Mutating a minibinder against an AlpA family transcriptional regulator

The target, an AlpA family transcriptional regulator from Betaproteobacteria, or possibly one domain of it: MSKGIFIPATLPLTGKSRWSTIQKYSPVSRETFRKLSLKGRAPRPERMGIRCTYYDNQELHRWLKDPANYQSN

The starting design, a 93-residue minibinder: NNEEERRRKIEEIKRLIREALEKIEEVPAEEVKKVIDDLLVGVYLYAKDDDDLMAVVYDLQDLLDEKGLSPEEYREKARKVLEKSLKQLDEMQ

Structure prediction before any mutation:
Amino acid sequence: MSKGIFIPATLPLTGKSRWSTIQKYSPVSRETFRKLSLKGRAPRPERMGIRCTYYDNQELHRWLKDPANYQSN
Amino acid sequence: NNEEERRRKIEEIKRLIREALEKIEEVPAEEVKKVIDDLLVGVYLYAKDDDDLMAVVYDLQDLLDEKGLSPEEYREKARKVLEKSLKQLDEMQ
């Protein structure tokens, strides 16, 4: 396999992910994702101190499955 | 007032970014990431309660998380990110 990271490239089903992982699957840019998240149309950010922002993987899966109809709780 | 305070925050963030732009061209490439880390801490203090200003914080966080670049490639990317952030801030005013 010429790209060994493809095996771990599947978005995890649990836990949380940073944008560096999400961008591999995201149909939208970082800025569009930020704006959608503010509107409740993409998963909410979880800030873990100053340096790290994470997103819940279950919410990411819900969003990726049907981005047009996603609503955050 | 709150709008005047927001404009002041934007100007302070822009000043910090301009200073970082100068520093990343002056320091050895291997030290650029430290300049970006220091910048993030400073920017966060002004941006933390403003959803639009947090866009800059997120871009800096992503830059610090960047992998697989040589030090000189990192400097080039850092320059582009900081220039983008200045443009975004100009558009907020």
């Amino acid at each position: 396999m010429s790209k060994g990271i493809f095996i771990p490239a599947t978005l995890p089903l649990t836990g949380k992910s940073r944008w560096s992982t999400i961008q591999k699957y995201s149909p939208v840019s970082r800025e569009t994702f930020r704006k959608l998240s503010l509107k409740g149309r993409a998963p909410r950010p979880e800030r873990m101190g100053i340096r790290c922002t994470y997103y819940d993987n279950q919410e990411l899966h819900r969003w990726l499955k049907d981005p047009a109809n996603y609503q955050s709780n | 007032n709150n709008e005047e305070e927001r404009r002041r925050k934007i100007e302070e963030i822009k000043r910090l970014i301009r200073e970082a732009l100068e520093k990343i061209e002056e320091v050895p490439a291997e030290e650029v990431k430290k300049v970006i880390d220091d910048l993030l801490v400073g920017v966060y203090l002004y941006a933390k309660d403003d959803d639009d200003l947090m866009a800059v914080v997120y871009d800096l966080q992503d830059l610090l998380d960047e992998k697989g670049l040589s030090p000189e490639e990192y400097r080039e990317k850092a320059r582009k990110v900081l220039e983008k952030s200045l443009k975004q801030l100009d558009e907020m005013q």

The site is rich in arginine. It includes the target's helical residues Trp19, Ser20, Arg30, Arg34 and Leu38, strand residues Arg47, Cys52 and Thr53, and loop residues Arg18, Ile50 and Arg51. The binder's helix 2 lies against target Ile50 and Arg51, while its helix 3 runs across the site from target Leu38 to Arg18 and Ser20.

Nobody has measured binding here, and every structure and outcome comes from a computer prediction. Each step mutates the binder and compares the result with the baseline, meaning the best design so far.

1. Q: Binder Asp51, in helix 3, packs against target Leu38 and makes a backbone hydrogen bond with target Arg34. What does D51E do? A: Predicted affinity is essentially unchanged, and the starting design remains the baseline. Glu51 keeps the charge and repeats the same contacts, so its extra methylene appears to buy nothing here.

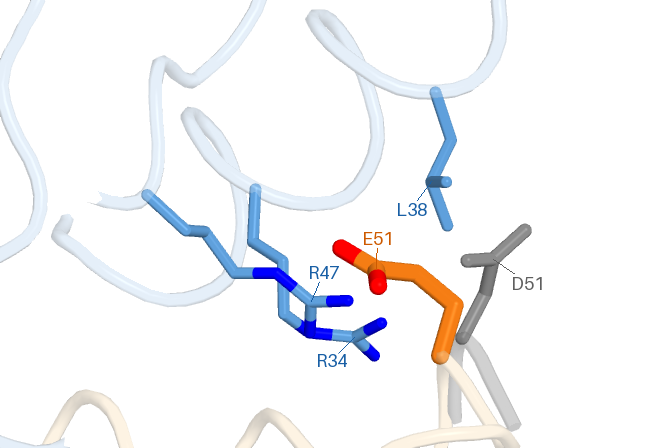
D51E, with the old side chain in gray, the new one in orange, and target Arg34, Leu38 and Arg47 in blue. Here and below, any dashes link polar atoms that lie close in one sampled model; only those that persist from model to model count as bonds in the text.

2. Q: One turn along, binder Ala55 rests against target Arg34. How does A55H fare? A: It is a poorer predicted binder and is set aside. The complex cannot be modelled with confidence, so His55 has no contacts to read. A ring needs more room than a methyl group, and these particular surroundings may not accommodate it.

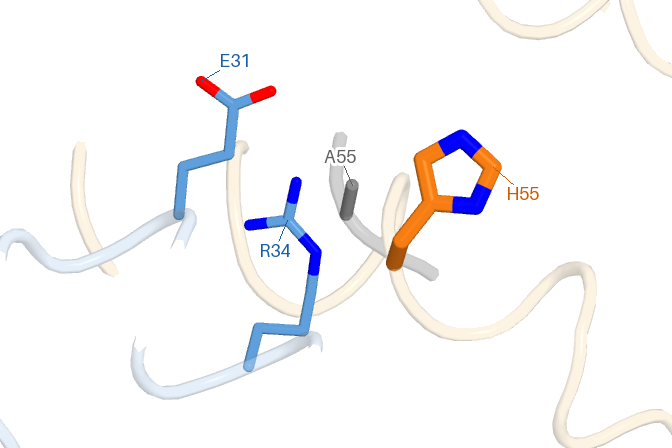
A55H beside target Glu31 and Arg34.

3. Q: Binder Lys48, in helix 2, only grazes target Arg47. What follows from reversing its charge with K48D? A: Predicted affinity falls sharply, no reliable pose emerges, and the baseline stands. An acid near an arginine sounds attractive, and the faint original contact does not explain the loss. Aspartate favors helices less than lysine does, so the trouble might lie within the binder.

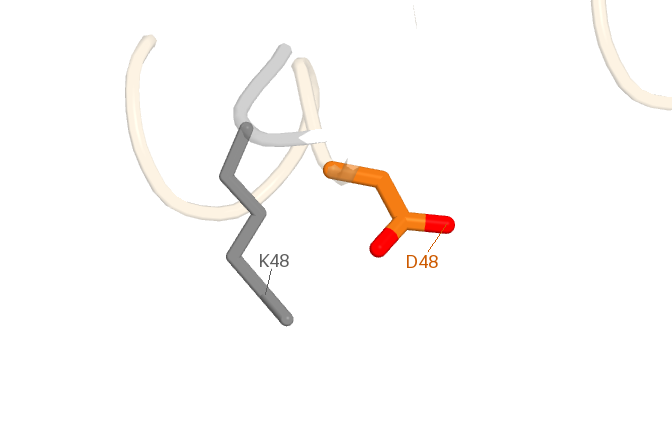
K48D, overlaid on the earlier design's pose, with no target residue close enough to draw.

4. Q: In helix 3, binder Asp51 touches target Arg34 and Leu38, Met54 lies against target Arg47, and Ala55 against target Arg34. What comes of D51E+M54W+A55H? A: Predicted binding is stronger, and all three mutations enter the baseline. Glu51 keeps the old contacts and adds a salt bridge to target Arg47. Trp54 packs on that same arginine and His55 on target Arg34, while binder Asp52 loses its salt bridge to Arg34. Flat aromatic rings often suit arginine, which may help. Since D51E alone is neutral and A55H alone ranks worse, the gain could come from Trp54 or from the combination; M54W is not tested by itself.

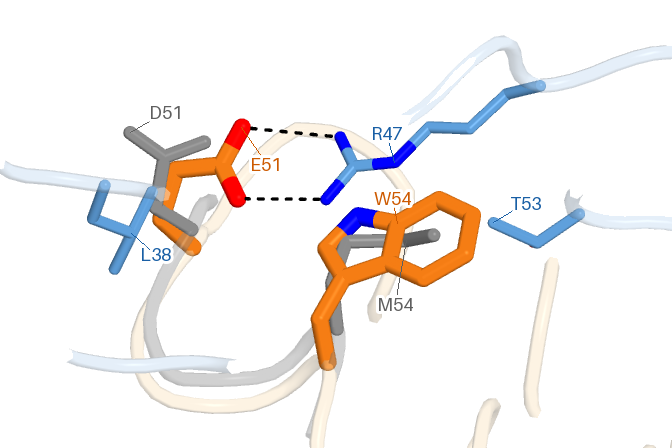
D51E and M54W with target Leu38, Arg47 and Thr53.

5. Q: Binder Asp52 now just brushes target Arg34, while Trp54 and His55 sit against target Arg47 and Arg34 respectively. Where does D52Q+W54Y+H55E land? A: It ranks far worse and is dropped. Tyr54 and Glu55 still reach those arginines, but Gln52 holds no lasting contact. Binder Asp62 gains a salt bridge to target Arg34, whereas binder Glu51 loses its backbone hydrogen bond to that residue and binder Tyr58 comes off target Arg30. The new bridge seems not to repay the disturbance, though no single mutation can be blamed.

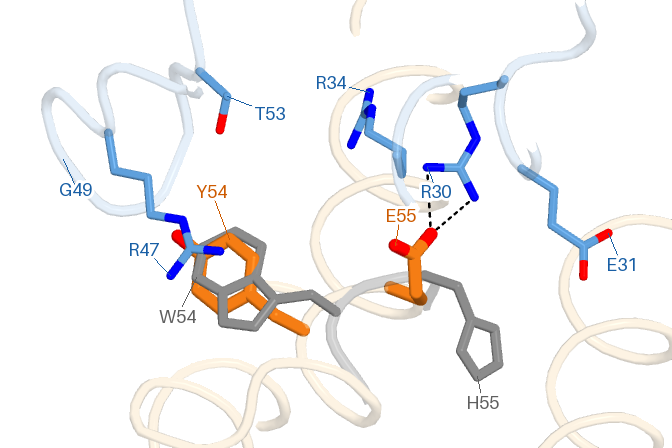
W54Y and H55E among target Arg30, Glu31, Arg34, Arg47 and Thr53.

6. Q: Binder Tyr58, in helix 3, packs against target Arg30, Arg34 and Thr53 and hydrogen-bonds to target Arg47. What is the effect of Y58A? A: Predicted binding is much weaker, so Tyr58 stays. The variant has no dependable pose. Alanine offers neither the ring nor the hydroxyl, and probably leaves a gap where tyrosine links the target's helical and strand residues.

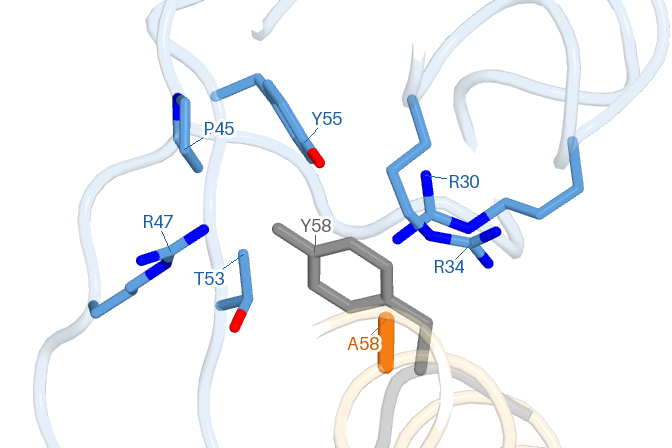
Y58A amid target Arg30, Arg34, Arg47 and Thr53.

7. Q: Binder Tyr44, in helix 2, leans on target Ile50. How does Y44M compare? A: The variant is a far poorer predicted binder, without a trustworthy pose, and the baseline holds. Methionine is hydrophobic too, so greasiness alone appears insufficient. The target's loop may need the broad, rigid face of a ring.

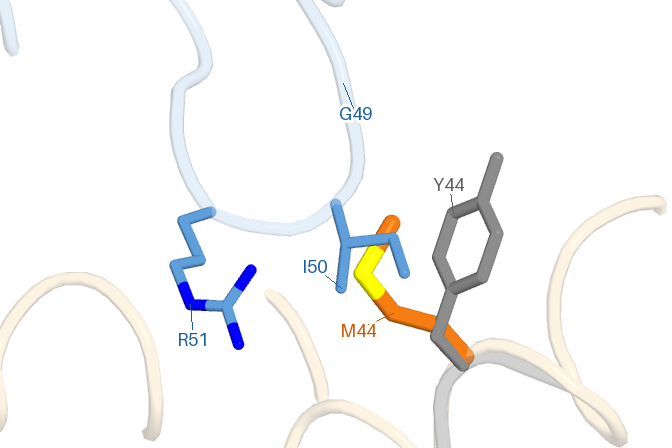
Y44M, overlaid on the earlier design's pose, near target Gly49, Ile50 and Arg51.

8. Q: Binder Asp52 skims target Arg34, and Tyr58 contacts target Arg30, Arg34, Arg47 and Thr53. Binder Asp62 packs on target Trp19 and forms a salt bridge with target Arg30. What happens with D52M+Y58L+D62E? A: Predicted affinity falls steeply, and none of these mutations is kept. The binder's placement becomes uncertain. Losing the tyrosine is a plausible cause given step 6, but the other two mutations may contribute.

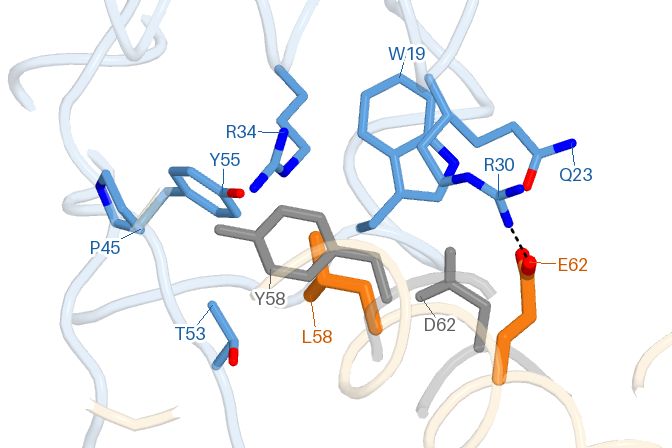
Y58L and D62E with target Trp19, Arg30, Arg34 and Thr53.

9. Q: In helix 2, binder Asp37 forms a salt bridge with target Arg51, and Leu40 packs against target Ile50 and Arg51. Binder Trp54 covers target Arg47. What does D37Q+L40N+W54F bring? A: This design ranks much worse, has no credible pose, and goes no further. It removes a charge partner, turns a hydrophobic contact polar and shrinks a ring, any of which could be costly.

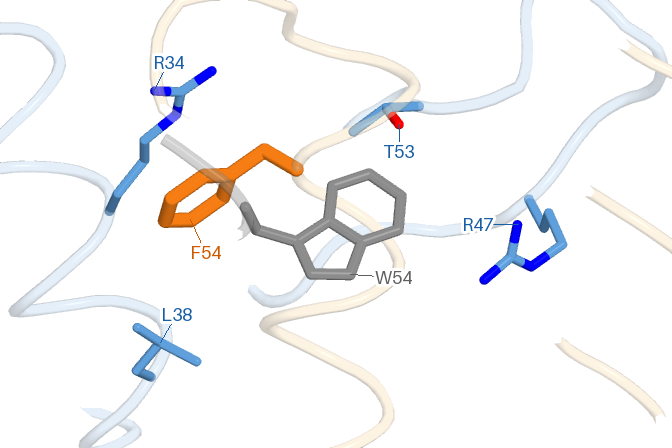
W54F near target Arg34, Leu38, Arg47 and Thr53.

10. Q: Binder Asp37 pairs with target Arg51, and Val41 lightly touches target Ile50 and Arg51. Binder Gln61, in helix 3, packs on that arginine and hydrogen-bonds to target Thr53 and the backbone of target Ile50. What about D37Y+V41I+Q61R? A: Predicted binding is far weaker, leaving the baseline as it is. No pose can be trusted. Removing an acid and adding an arginine near target Arg51 could turn attraction into repulsion, although the three mutations cannot be separated.

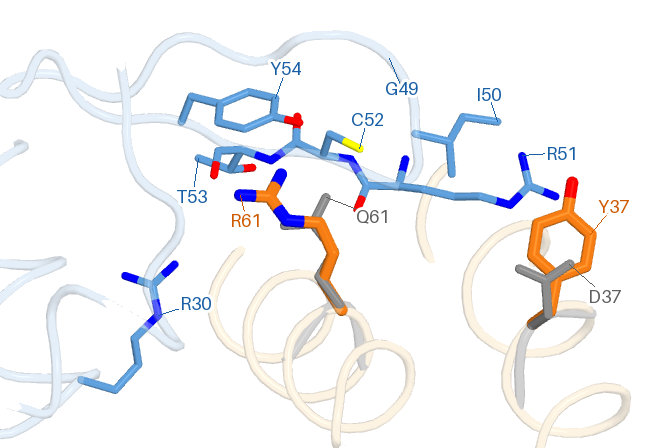
Q61R and D37Y, overlaid on the earlier design's pose, by target Ile50, Arg51, Cys52 and Thr53.

11. Q: Neither binder Val32, in helix 2, nor Glu66, in a loop, keeps a regular contact with the target. What does V32A+E66D do? A: Predicted affinity rises, and both mutations are carried forward. Ala32 and Asp66 make no consistent target contact either, so the interface does not account for the gain. An effect on the binder's own fold is possible, from either mutation or both.

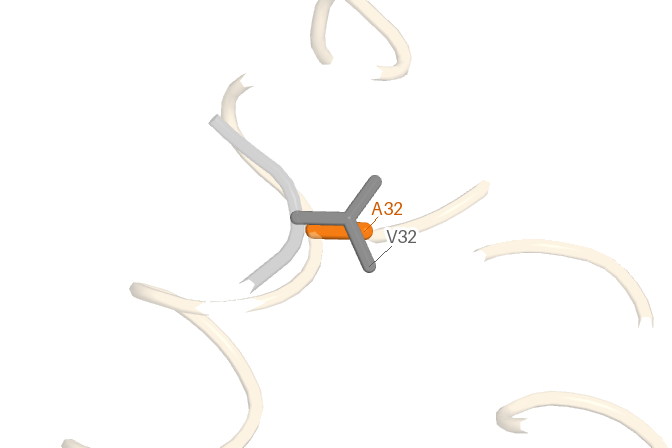
V32A, with no target residue near enough to show.

12. Q: Binder Leu40 meets target Ile50 and Arg51, Trp54 meets target Arg47, and Asp62 meets target Trp19 and Arg30. How does L40M+W54E+D62E turn out? A: It is a much poorer predicted binder and is discarded, with its docking left unresolved. Glutamate could in principle pair with target Arg47, but it gives up the tryptophan's broad surface and adds an acid close to binder Glu51. The mutations at 40 and 62 may matter as well.

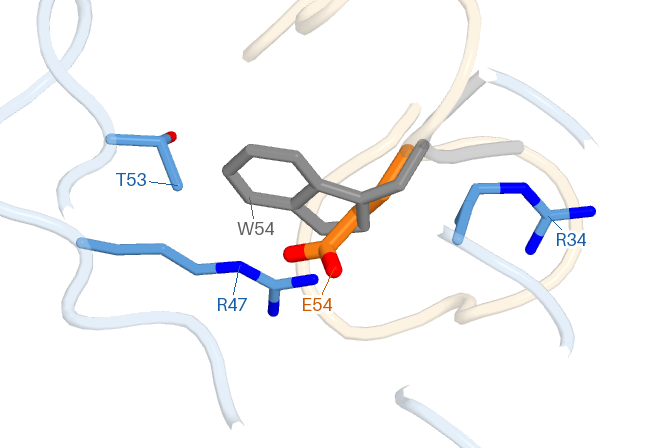
W54E, overlaid on the earlier design's pose, with target Arg34, Arg47 and Thr53.

13. Q: Binder Tyr44 packs on target Ile50, and Glu51 contacts target Arg34 and Leu38 while bridging to target Arg47. Binder Asp62 touches target Trp19 and bridges to target Arg30. What results from Y44E+E51Y+D62W? A: Predicted affinity falls a long way, no convincing pose is found, and the baseline is retained. The acids behind those salt bridges become bulky neutral rings, while a charge replaces the ring against target Ile50. Each looks mismatched, and Y44E echoes the loss of tyrosine in step 7.

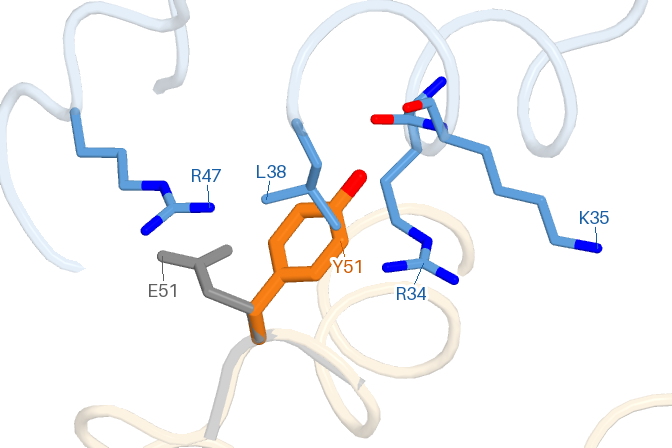
E51Y, overlaid on the earlier design's pose, near target Arg34, Lys35, Leu38 and Arg47.

14. Q: Binder Leu45, next to Tyr44 in helix 2, has no persistent contact with the target. What is the effect of L45K? A: The design is a better predicted binder, and Lys45 joins the baseline. The lysine does not settle against the target either, so contacts offer no explanation. If the position is partly exposed, a charged, helix-friendly side chain may suit it better than leucine.

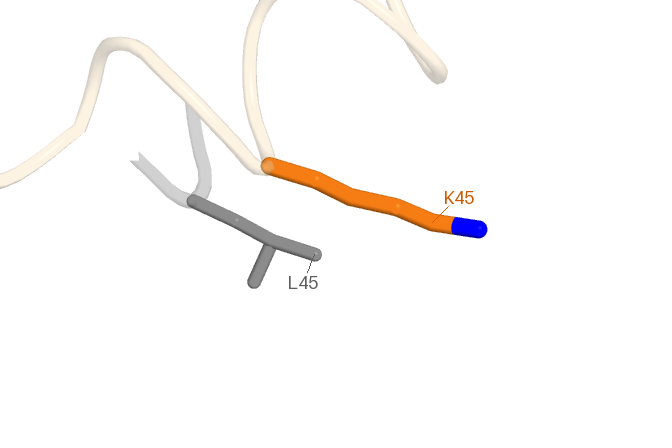
L45K, with no target residue within drawing range.

15. Q: Binder Asp37 bridges to target Arg51, while Gln61 packs on it and hydrogen-bonds to target Thr53 and the Ile50 backbone. Where does D37Y+Q61E lead? A: It ranks far worse, with no reliable pose, and is not adopted. Glutamate has nearly the shape of glutamine but lacks its hydrogen-donating amide, which the target's backbone may require. This step shares D37Y with step 10, however, so that mutation could underlie both losses.

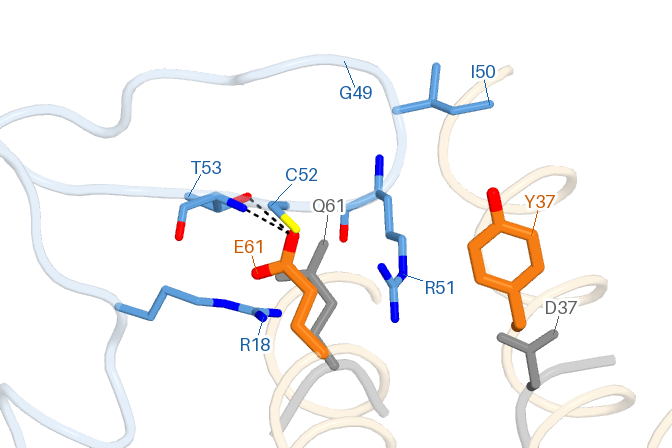
Q61E and D37Y around target Arg18, Ile50, Arg51 and Thr53.

16. Q: Binder Glu51 contacts target Arg34 and Leu38 and bridges to target Arg47, while Val57, also in helix 3, scarcely reaches target Ile50. How does E51N+V57Q perform? A: Predicted binding is weaker, so the baseline stays. The binder shifts position. Asn51 packs on target Leu38 and Pro45 and hydrogen-bonds to target Arg47 and the Leu38 backbone, and Gln57 bonds to the backbone of target Ile50. Binder Tyr44 gains hydrogen bonds to the backbone of target Arg47 and Met48, and binder Lys48 gains a backbone hydrogen bond with that arginine. However, the salt bridge at 51 is gone, binder His55 leaves target Arg34, and binder Tyr58 loses its hold on target Arg30 and Arg47. The new hydrogen bonds apparently fail to make up for this.

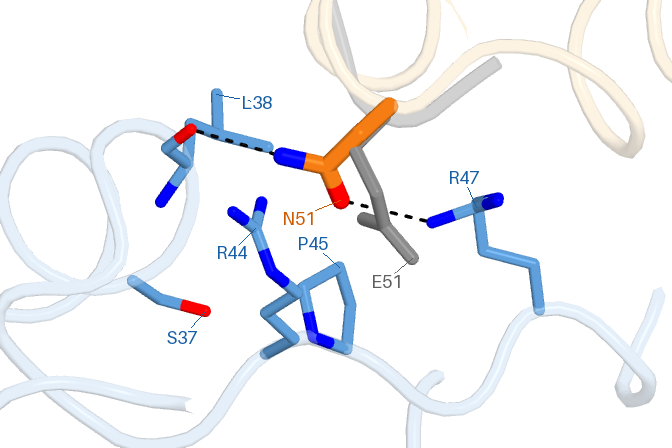
E51N, with the old binder overlaid on the new pose, beside target Leu38, Pro45 and Arg47.

17. Q: Binder Glu30, in helix 2, makes no sustained contact with the target. What does E30S do? A: The variant ranks about level with the baseline, which keeps Glu30. Ser30 also stays clear of the target, consistent with a position that matters little to the interface.

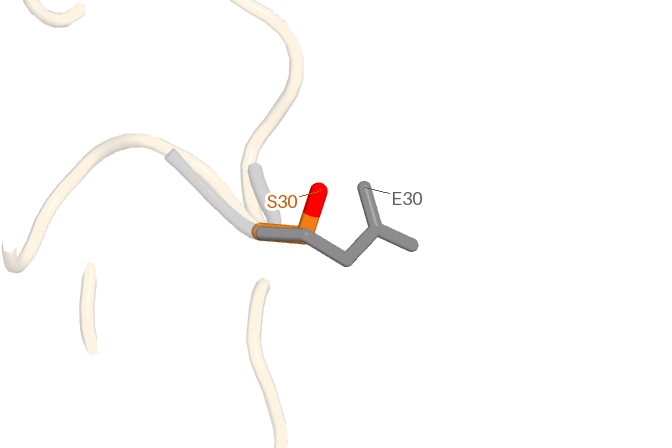
E30S, with no target residue close enough to appear.

The best design overall is the one from step 14, carrying V32A+L45K+D51E+M54W+A55H+E66D. It is a far better predicted binder than the start, and its interface is modelled with confidence.

Its sequence: NNEEERRRKIEEIKRLIREALEKIEEVPAEEAKKVIDDLLVGVYKYAKDDEDLWHVVYDLQDLLDDKGLSPEEYREKARKVLEKSLKQLDEMQ

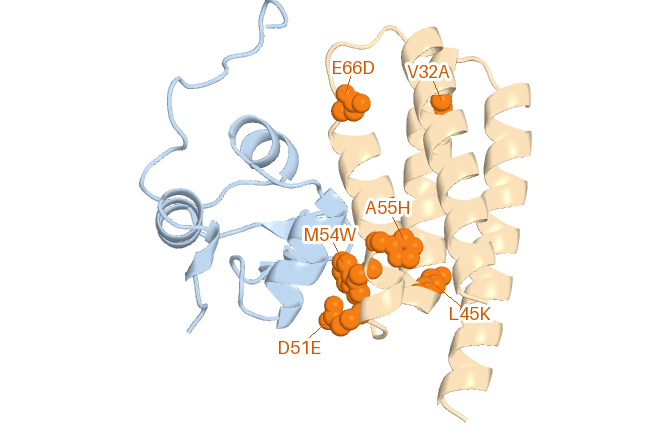
The whole final complex, with the target in pale blue, the binder in pale orange, and side chains that differ from the start as orange spheres.

So what does this target want? The predictions favor a binder that meets its arginines with both acids and rings. Binder Asp37 pairs with target Arg51, Glu51 with target Arg47, Asp62 with target Arg30, and Asp65 with target Arg18. Between these acids, binder Trp54 lies on target Arg47, His55 on target Arg34, and Tyr58 across target Arg30, Arg34 and Thr53. The residues at 51, 54 and 55 are favored as a set. At the target's Ile50 and Arg51 loop, the predictions favor hydrophobic Leu40, aromatic Tyr44 and the neutral amide of Gln61 on the binder.

Single mutations argue most clearly against giving up binder Tyr44 or Tyr58, or putting aspartate in place of Lys48. The case for 37, 40, 54, 61 and 62 rests on their contacts and on combined mutations, and Asp65 is untested. The predictions also discourage adding acids merely because the site is basic, or trading ring packing and a salt bridge for extra hydrogen bonds. Away from the interface, they favor Lys45 and the pair Ala32 and Asp66, for reasons the contacts do not reveal.